# Nanobody mutations at the interface with a Dictyostelium PH domain

The target is the PH domain listed for guanine nucleotide-binding protein alpha-3 subunit from Dictyostelium discoideum.

Target sequence: RETLRAYLSKKGHVVKNWKLRLFVLKPGSSYMEYFVDETKEQQHLPQGRVPLYGTRVMEYVYNSNNNPREFCLSVETENKNWIISTGSKAQQLEWIEAIKHAIE

Starting nanobody, numbered sequentially along the chain: QVQLVESGGGLVQPGGSLRLSCVDSRSISSSYYMNWYRQAPGKERELVAALDNYGNPLYADSVKGRFTISRDNAKNTVYLQMRDLKPEDTAVYYCNLLLVYGSGPSPWGQGTQVTVSS

Predicted starting complex, target first:
């Protein structure tokens, strides 16, 4: 399997707005990483990491009158949950399946 | 071998419009994101718009409803149509390709300057 890359929107943990991040899922990694951009990826300077052990991924319905988002997924870990918005249903399903495969 | 050339920038008044172009002389035959980025003075580069590998657009919240990304496959060209421009849109705009699968990114080009000033 090859590394999967996409810009996706994630809900911020400190400032609760949506942030675009480059998500990178490498084969055999115990983490999915996200970066501000490709330059930070090349520098190996992730903005954050999503652990893939003890983790669940699922479709997520995000309803907000102020900032609605379609095609969301959640990644739940012991101490932190990520809410991630994709650009389409097809992208949502692709990323859910890729993350599920990486968890296994 | 960088093959992406950005153009279409300029000086425009607030509320105005510009269309940026990014031309790739190589055939785009793989799954790529076709992305527009910008970098304002003293700030880090940020993604403003992307086309995913299914052809669907993704926008930063700051530009949603005002910017439109599109592609003309016959010309190997990706456009960023910018409307209702604001002073905060002032930046150098860059185009780049992101491989969805496999190896790493293309080098950055020189970009095209957009200045929104009254």
């Amino acid at each position: 399997r090859e590394t999967l890359r996409a810009y996706l929107s994630k809900k911020g943990h400190v400032v609760k707005n949506w942030k675009l991040r480059l998500f990178v899922l490498k084969p055999g990694s115990s983490y999915m990483e996200y970066f501000v951009d490709e330059t930070k990826e090349q520098q190996h300077l992730p903005q954050g990491r999503v652990p893939l052990y003890g983790t669940r991924v699922m479709e997520y319905v995000y309803n907000s009158n102020n900032n609605p988002r379609e095609f969301c997924l959640s990644v739940e870990t012991e101490n932190k949950n990520w809410i991630i918005s994709t650009g389409s249903k097809a992208q949502q399903l692709e990323w859910i399946e890729a993350i599920k495969h990486a968890i296994e | 071998q960088v093959q992406l050339v950005e153009s279409g920038g300029g000086l425009v008044q607030p509320g105005g419009s510009l269309r940026l172009s990014c031309v790739d002389s190589r055939s785009i035959s793989s799954s790529y994101y076709m992305n527009w980025y910008r970098q304002a003075p003293g700030k880090e580069r940020e993604l403003v718009a992307a086309l995913d590998n299914y052809g669907n657009p993704l926008y930063a919240d700051s530009v949603k409803g005002r910017f439109t990304i599109s592609r003309d496959n016959a010309k190997n060209t990706v456009y960023l149509q910018m409307r209702d421009l604001k002073p905060e849109d002032t930046a150098v705009y860059y185009c780049n390709l992101l491989l969805v699968y496999g190896s790493g990114p293309s080098p950055w080009g020189q970009g095209t300057q957009v200045t929104v000033s009254s």

All structures and outcomes described here are computed predictions, not measurements.

## CDR1 and CDR2

The first variant combines N35->D in CDR1 with Y59->W in CDR2 and scores far below the starting design, which remains the current lead. The model cannot place the variant reliably on the target. Binder N35 only grazes target Y7 and E38, and binder Y59 only grazes target L20. An aspartate near E38 may be repelled, although the bulkier tryptophan could also be responsible.

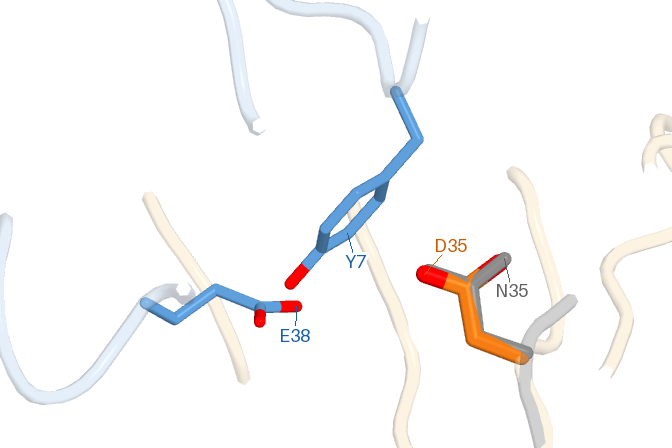
N35->D near target Y7 and E38, overlaid on the earlier pose, with the old side chain gray, the new one orange and target residues blue. Only one of the repeated predictions is pictured each time, with dashes for its possible hydrogen bonds; the discussion ignores those that don't recur across predictions.

Y54->K in CDR2, paired with S103->L in CDR3, also scores far below the current lead, and no dependable binding mode emerges. Binder Y54 rests against A90 and Q91 on a target helix, while binder S103 brushes target R5. A flexible, charged lysine is probably a poor substitute for a flat ring on that helix, but its effect cannot be separated from that of the leucine.

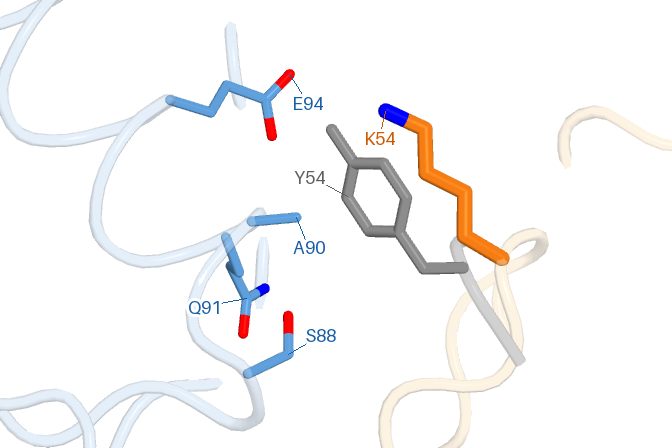
Y54->K with target S88, A90, Q91 and E94.

With Y33->F in CDR1 and N56->D in CDR2, the design scores far below the current lead, and its placement becomes uncertain. Binder Y33 lies against target A6 and Y7 and hydrogen-bonds to target Q91. Phenylalanine keeps the ring but lacks the hydroxyl for that bond. The other mutation puts a negative charge at a position that only skirts the target loop at G87 and S88.

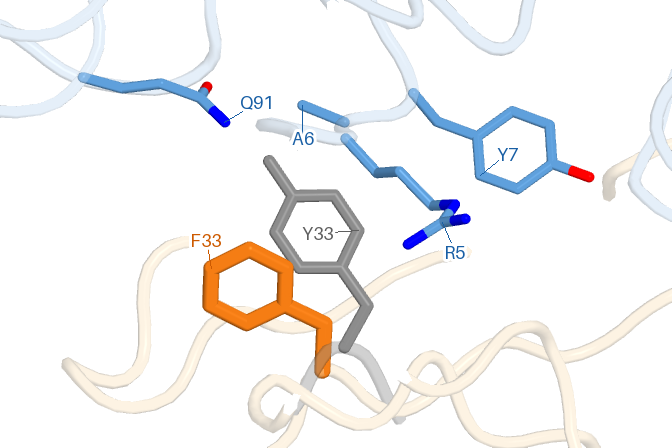
Y33->F overlaid on the earlier pose, with target R5, A6, Y7 and Q91.

## CDR3 and the neighbouring loops

A variant carrying Y54->R and, in CDR3, Y101->E scores far below the current lead. It has no reliable docked structure. Binder Y101 sits against target L4 and hydrogen-bonds to target E94, so a glutamate would offer less nonpolar surface to the leucine and bring like charges together. Arginine also removes the binder ring that covers target A90 and Q91.

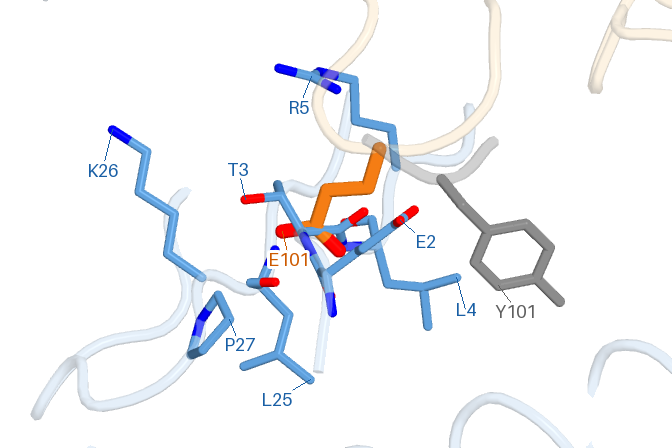
Y101->E overlaid on the earlier pose, with target residues including E2, T3, L4 and R5.

Y54->S together with L98->E in CDR3 likewise scores far below the current lead, leaving the complex poorly defined. Binder L98 nestles among target R5, Y7, L22 and E38. A carboxylate there would probably be partly buried next to the acidic E38, a cost that R5 may not offset. Serine, meanwhile, is likely too short to replace the tyrosine against the target helix.

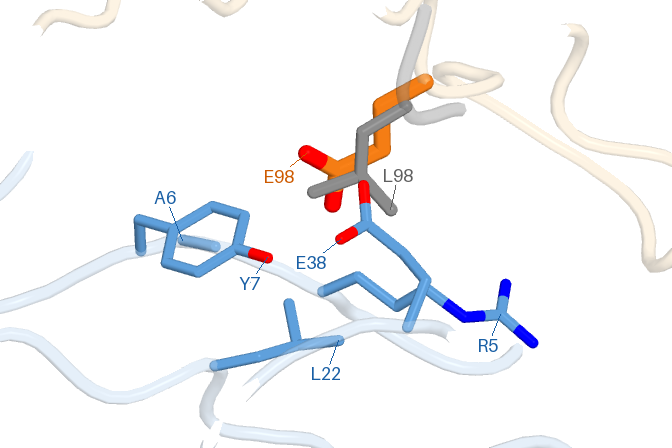
L98->E overlaid on the earlier pose, with target R5, A6, Y7, L22 and E38.

The pairing of Y33->W with L98->R scores far below the current lead. Again the model finds no convincing arrangement. Arginine could in principle pair with target E38, but it would also place a long, charged chain beside target R5 and L22, where the binder had a compact leucine. Tryptophan may additionally crowd target A6 and Y7.

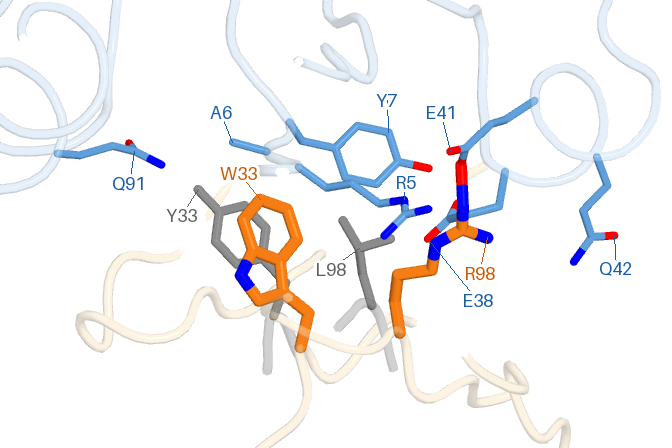
L98->R and Y33->W with target R5, A6, Y7, E38 and Q91.

L58->M in CDR2 and G104->D in CDR3 give a variant that scores above the current lead and replaces it. Binder M58 lies against target Y7 and L20, as the leucine did, and its flexible, unbranched chain may fit that hydrophobic patch more easily. Binder G104 brushed target R5, whereas D104 makes no lasting contact. Framework L47 gains a backbone hydrogen bond to target D37. These small shifts do not reveal which mutation helps.

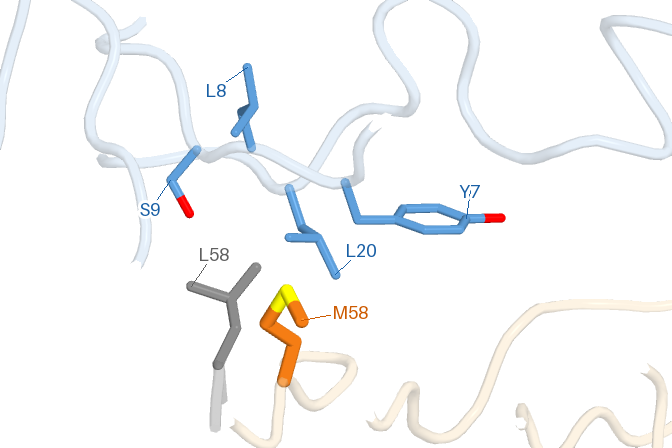
L58->M with target Y7, L8, S9 and L20.

Combining L98->F with Y101->F produces a variant that scores far below the current lead and cannot be docked with confidence. Both new side chains are hydrophobic, so shape and hydrogen bonding are the likelier issues. A rigid ring may not fit the leucine's place between target Y7 and L22, and binder F101 lacks the hydroxyl needed to bond with target E94.

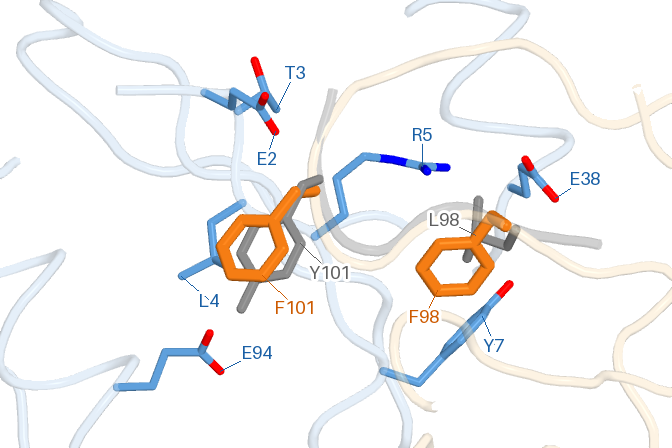
L98->F and Y101->F with target L4, R5, Y7, E38 and E94.

The CDR3 pair L98->Y and V100->M also scores far below the current lead, with no trustworthy pose. Binder V100 forms a main-chain hydrogen bond with the backbone of target R5. Methionine could make the same bond, although the branched valine may better support an extended chain. Tyrosine at binder position 98 raises the same concern about bulk as phenylalanine.

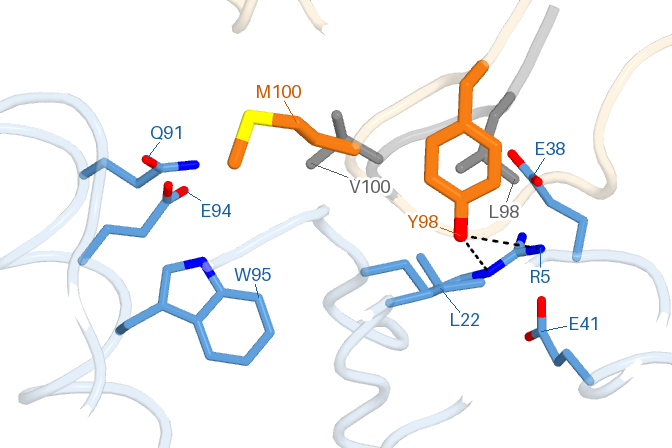
L98->Y and V100->M with target R5, L22, E38, Q91 and E94.

## The rim of the interface and the surroundings of target Y7

S29->T in CDR1 with P57->A in CDR2 scores below the current lead. Neither binder position touches the target consistently, before or after mutation, so the contacts do not explain the decline. An effect on loop shape is possible, since proline restrains the backbone more than alanine does.

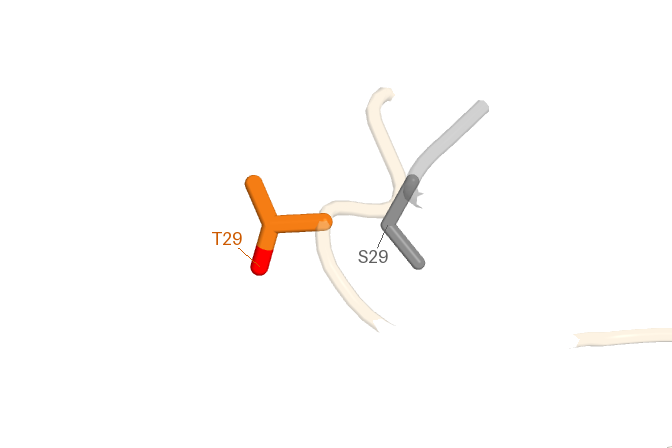
S29->T, with no target residue close enough to be drawn.

When N35->W accompanies G102->S in CDR3, the variant scores far below the current lead and its binding mode is unresolved. Binder G102 hydrogen-bonds through its main chain to target R5 and to the backbone of target T3, and may need glycine's flexibility to do so. Tryptophan is also much larger than the asparagine it replaces beside target Y7 and E38.

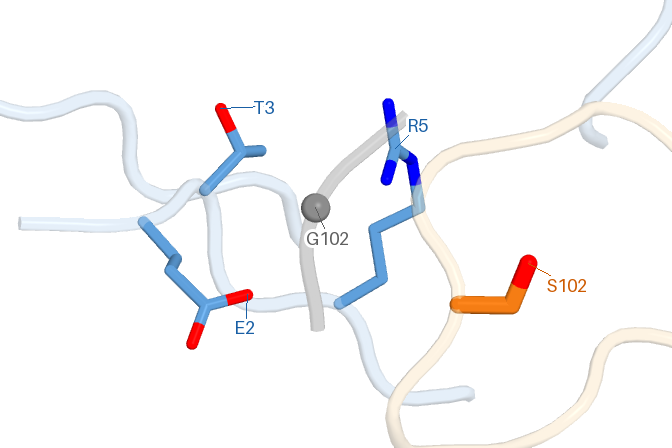
G102->S overlaid on the earlier pose, with target E2, T3 and R5.

Y33->F, this time with S103->A, scores far below the current lead. The model again fails to settle on a pose. In the current lead, binder Y33 hydrogen-bonds to the backbone of target Y7, while binder S103 only brushes target R5. Two different pairings now cast suspicion on phenylalanine, perhaps because it holds a ring against polar groups without bonding to them, though it is never tested alone.

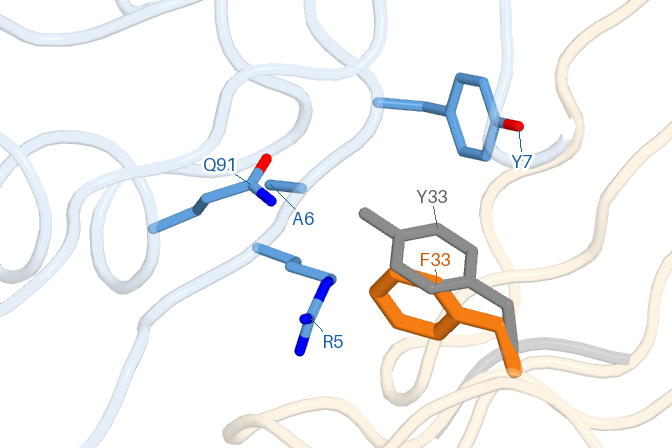
Y33->F overlaid on the earlier pose, beside target R5, A6, Y7 and Q91.

The CDR2 mutations D52->S and N56->H score above the current lead, and both are carried forward. Binder H56 reaches target G87, where the asparagine had no lasting contact, and a flat ring plausibly suits the exposed backbone of a glycine. Binder position 52 makes no persistent contact with either side chain, so any benefit from removing its charge is probably indirect. Elsewhere, binder A50 settles against target Y7, binder Y33 regains its hydrogen bond to target Q91, and framework E44 forms one with target Q43.

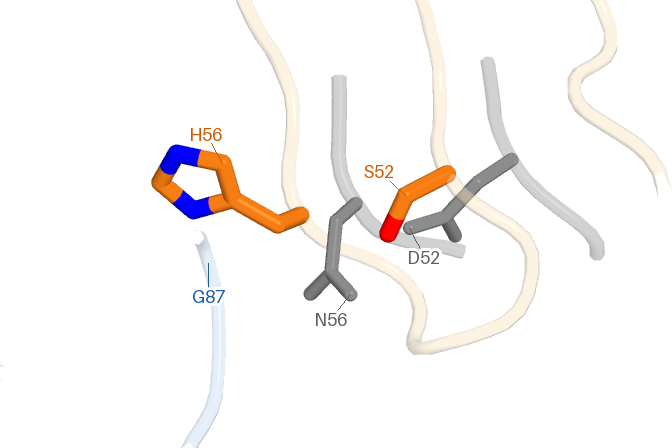
N56->H and D52->S with target G87.

A50->K in CDR2 plus L98->F scores far below the current lead and yields no credible complex. The small binder A50 sits directly against target Y7, which probably leaves little room for lysine. Phenylalanine at binder position 98 approaches the same target ring, so either mutation could disrupt the fit around it.

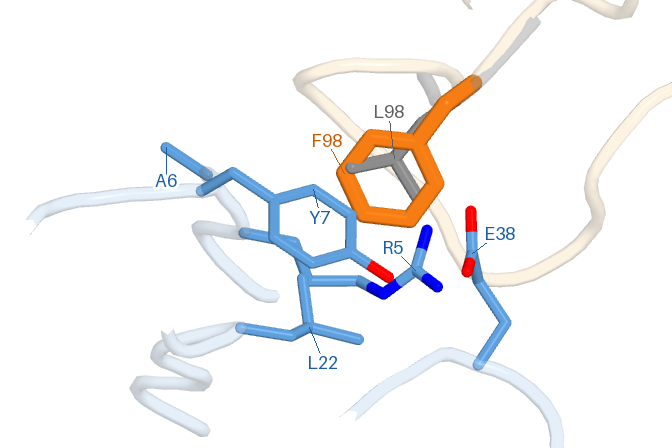
L98->F with target R5, A6, Y7, L22 and E38.

## Binder positions facing the target's R5 to Y7 strand and nearby surfaces

With Y33->M and S103->Y, the variant scores above the current lead and takes its place. Binder M33 keeps the contact with target A6 and Y7 while giving up the tyrosine's hydrogen bonds, which are therefore not essential in this setting. Binder Y103 lies against target R5 and E41, offering a broad ring where serine hardly reached.

The surrounding contacts also shift. Binder N35 closes onto target Y7, binder L99 gains a backbone hydrogen bond to target R5, and binder Y54 trades contact with target S88 for E94. The bond between framework E44 and target Q43 disappears. The gain belongs to the pair, since neither mutation is tested alone.

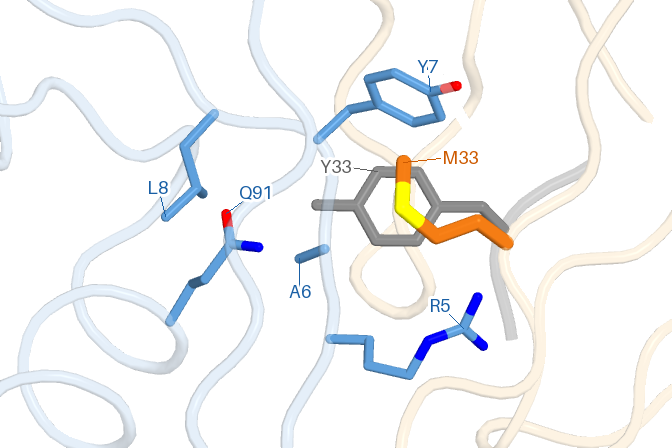
Y33->M with target R5, A6, Y7, L8 and Q91.

Y59->G combined with Y103->R scores below the current lead. Binder R103 loses the tyrosine's hold on target R5 and E41, possibly because R5 repels it. Binder L98 also parts from target L22, and binder L99 loses its bond to R5. Binder position 59 still grazes target L20. New framework contacts with target T39 and Q43, and the separation of binder K64 from the like-charged target R69, apparently do not compensate.

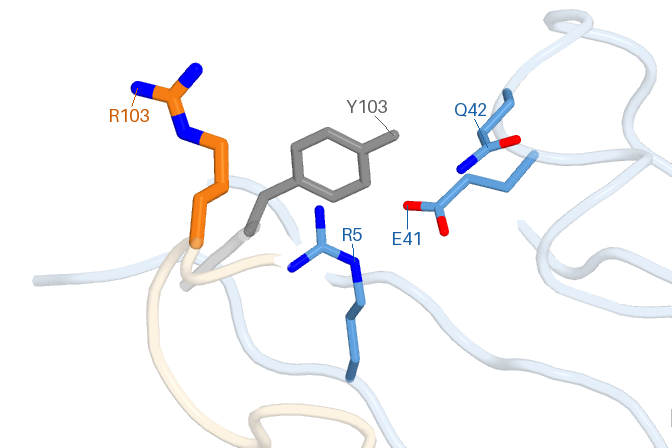
Y103->R with target R5, E41 and Q42.

The variant bearing M33->L and V100->Q scores far below the current lead. Binder L33 no longer holds the contact that methionine made with target A6 and Y7, suggesting that reach and shape matter beyond hydrophobicity. Binder Q100 retains the main-chain bond to target R5, though its side chain may still carry a cost. Binder Y54 also loses contact with target E94.

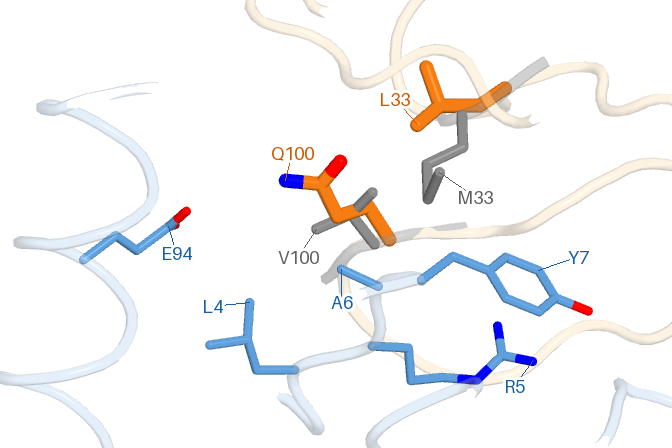
V100->Q and M33->L with target L4, R5, A6, Y7 and E94.

S52->P and Y59->V together score far below the current lead. Proline loses the light touch of binder S52 on target Q91, while binder V59 still grazes target L20. The larger changes are nearby: binder M58 leaves target Y7 for L8, binder Y54 leaves target E94, and binder H56 exchanges its packing against target G87 for a main-chain hydrogen bond. This pattern suggests a reshaped CDR2, perhaps forced by the proline.

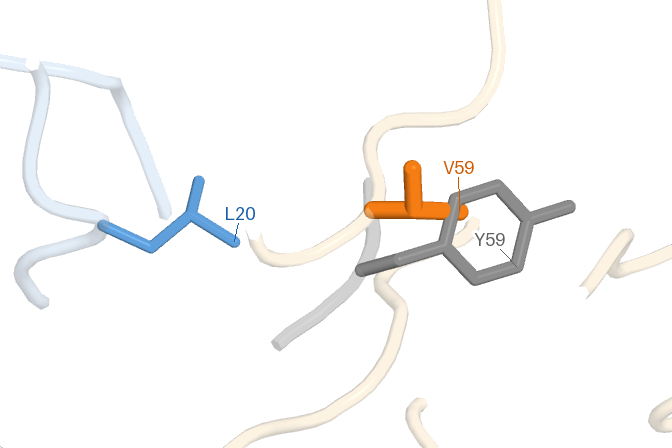
Y59->V with target L20.

M33->Y with S52->N scores below the current lead. The restored binder Y33 hydrogen-bonds to target Q91 and the backbone of target Y7, binder N52 also bonds to Q91, and binder H56 bonds to the backbone of target G87. However, binder M58 moves from target Y7 to L8, and binder Y54 loses contact with target E94. The added hydrogen bonds seem to be worth less than the packing that is lost.

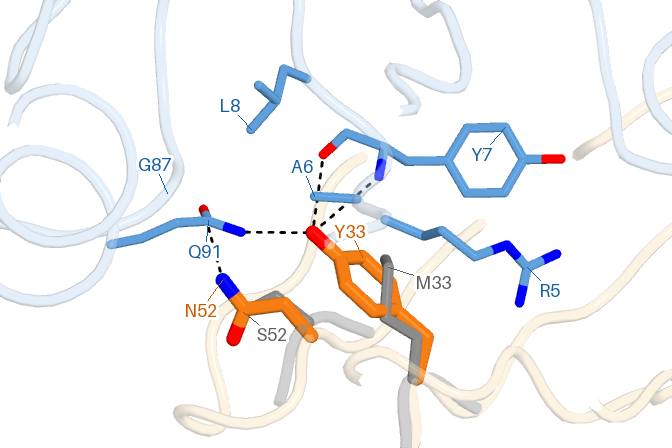
M33->Y and S52->N with target R5, A6, Y7, L8, G87 and Q91.

## The complete interface

The best design carries Y33->M, D52->S, N56->H, L58->M, S103->Y and G104->D. It scores far above the starting nanobody, and its interface is predicted with confidence.

Final sequence: QVQLVESGGGLVQPGGSLRLSCVDSRSISSSYMMNWYRQAPGKERELVAALSNYGHPMYADSVKGRFTISRDNAKNTVYLQMRDLKPEDTAVYYCNLLLVYGYDPSPWGQGTQVTVSS

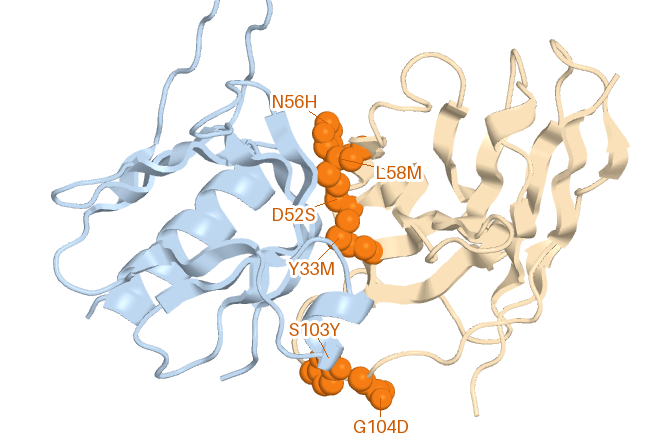
The final complex, with the target pale blue, the binder pale orange and side chains that differ from the start shown as orange spheres.

The predictions favor a binder that surrounds target Y7 with closely fitting, mostly nonpolar side chains. Binder M33, N35, L47, M58 and L98 all meet this ring, with L47 and M58 also covering target L20. Methionine is the preferred residue at 33, where variants with leucine, phenylalanine or tryptophan fare badly. Leucine is favored at 98, where every variant with a charged or aromatic replacement scores far lower.

They also favor a CDR3 whose main chain follows the target's N-terminal segment, with binder L99 and V100 bonding to target R5 and binder G102 to target T3. Tyrosines suit the more polar surfaces, where they can pack and in several cases hydrogen-bond: binder Y54 at target A90, Q91 and E94, Y101 at L4 and E94, Y103 at R5 and E41, and framework Y37 at E38. A small serine at binder position 52 and a histidine at 56, facing target G87, complete the preferred CDR2.

Because every variant changes a pair of residues, these preferences remain inferences. The predictions argue against placing charge or extra bulk at binder positions 35, 50 and 98, replacing the tyrosines at 54 and 101, restricting the backbone at 52 or 102, and adding hydrogen bonds at the expense of packing around target Y7 and E94.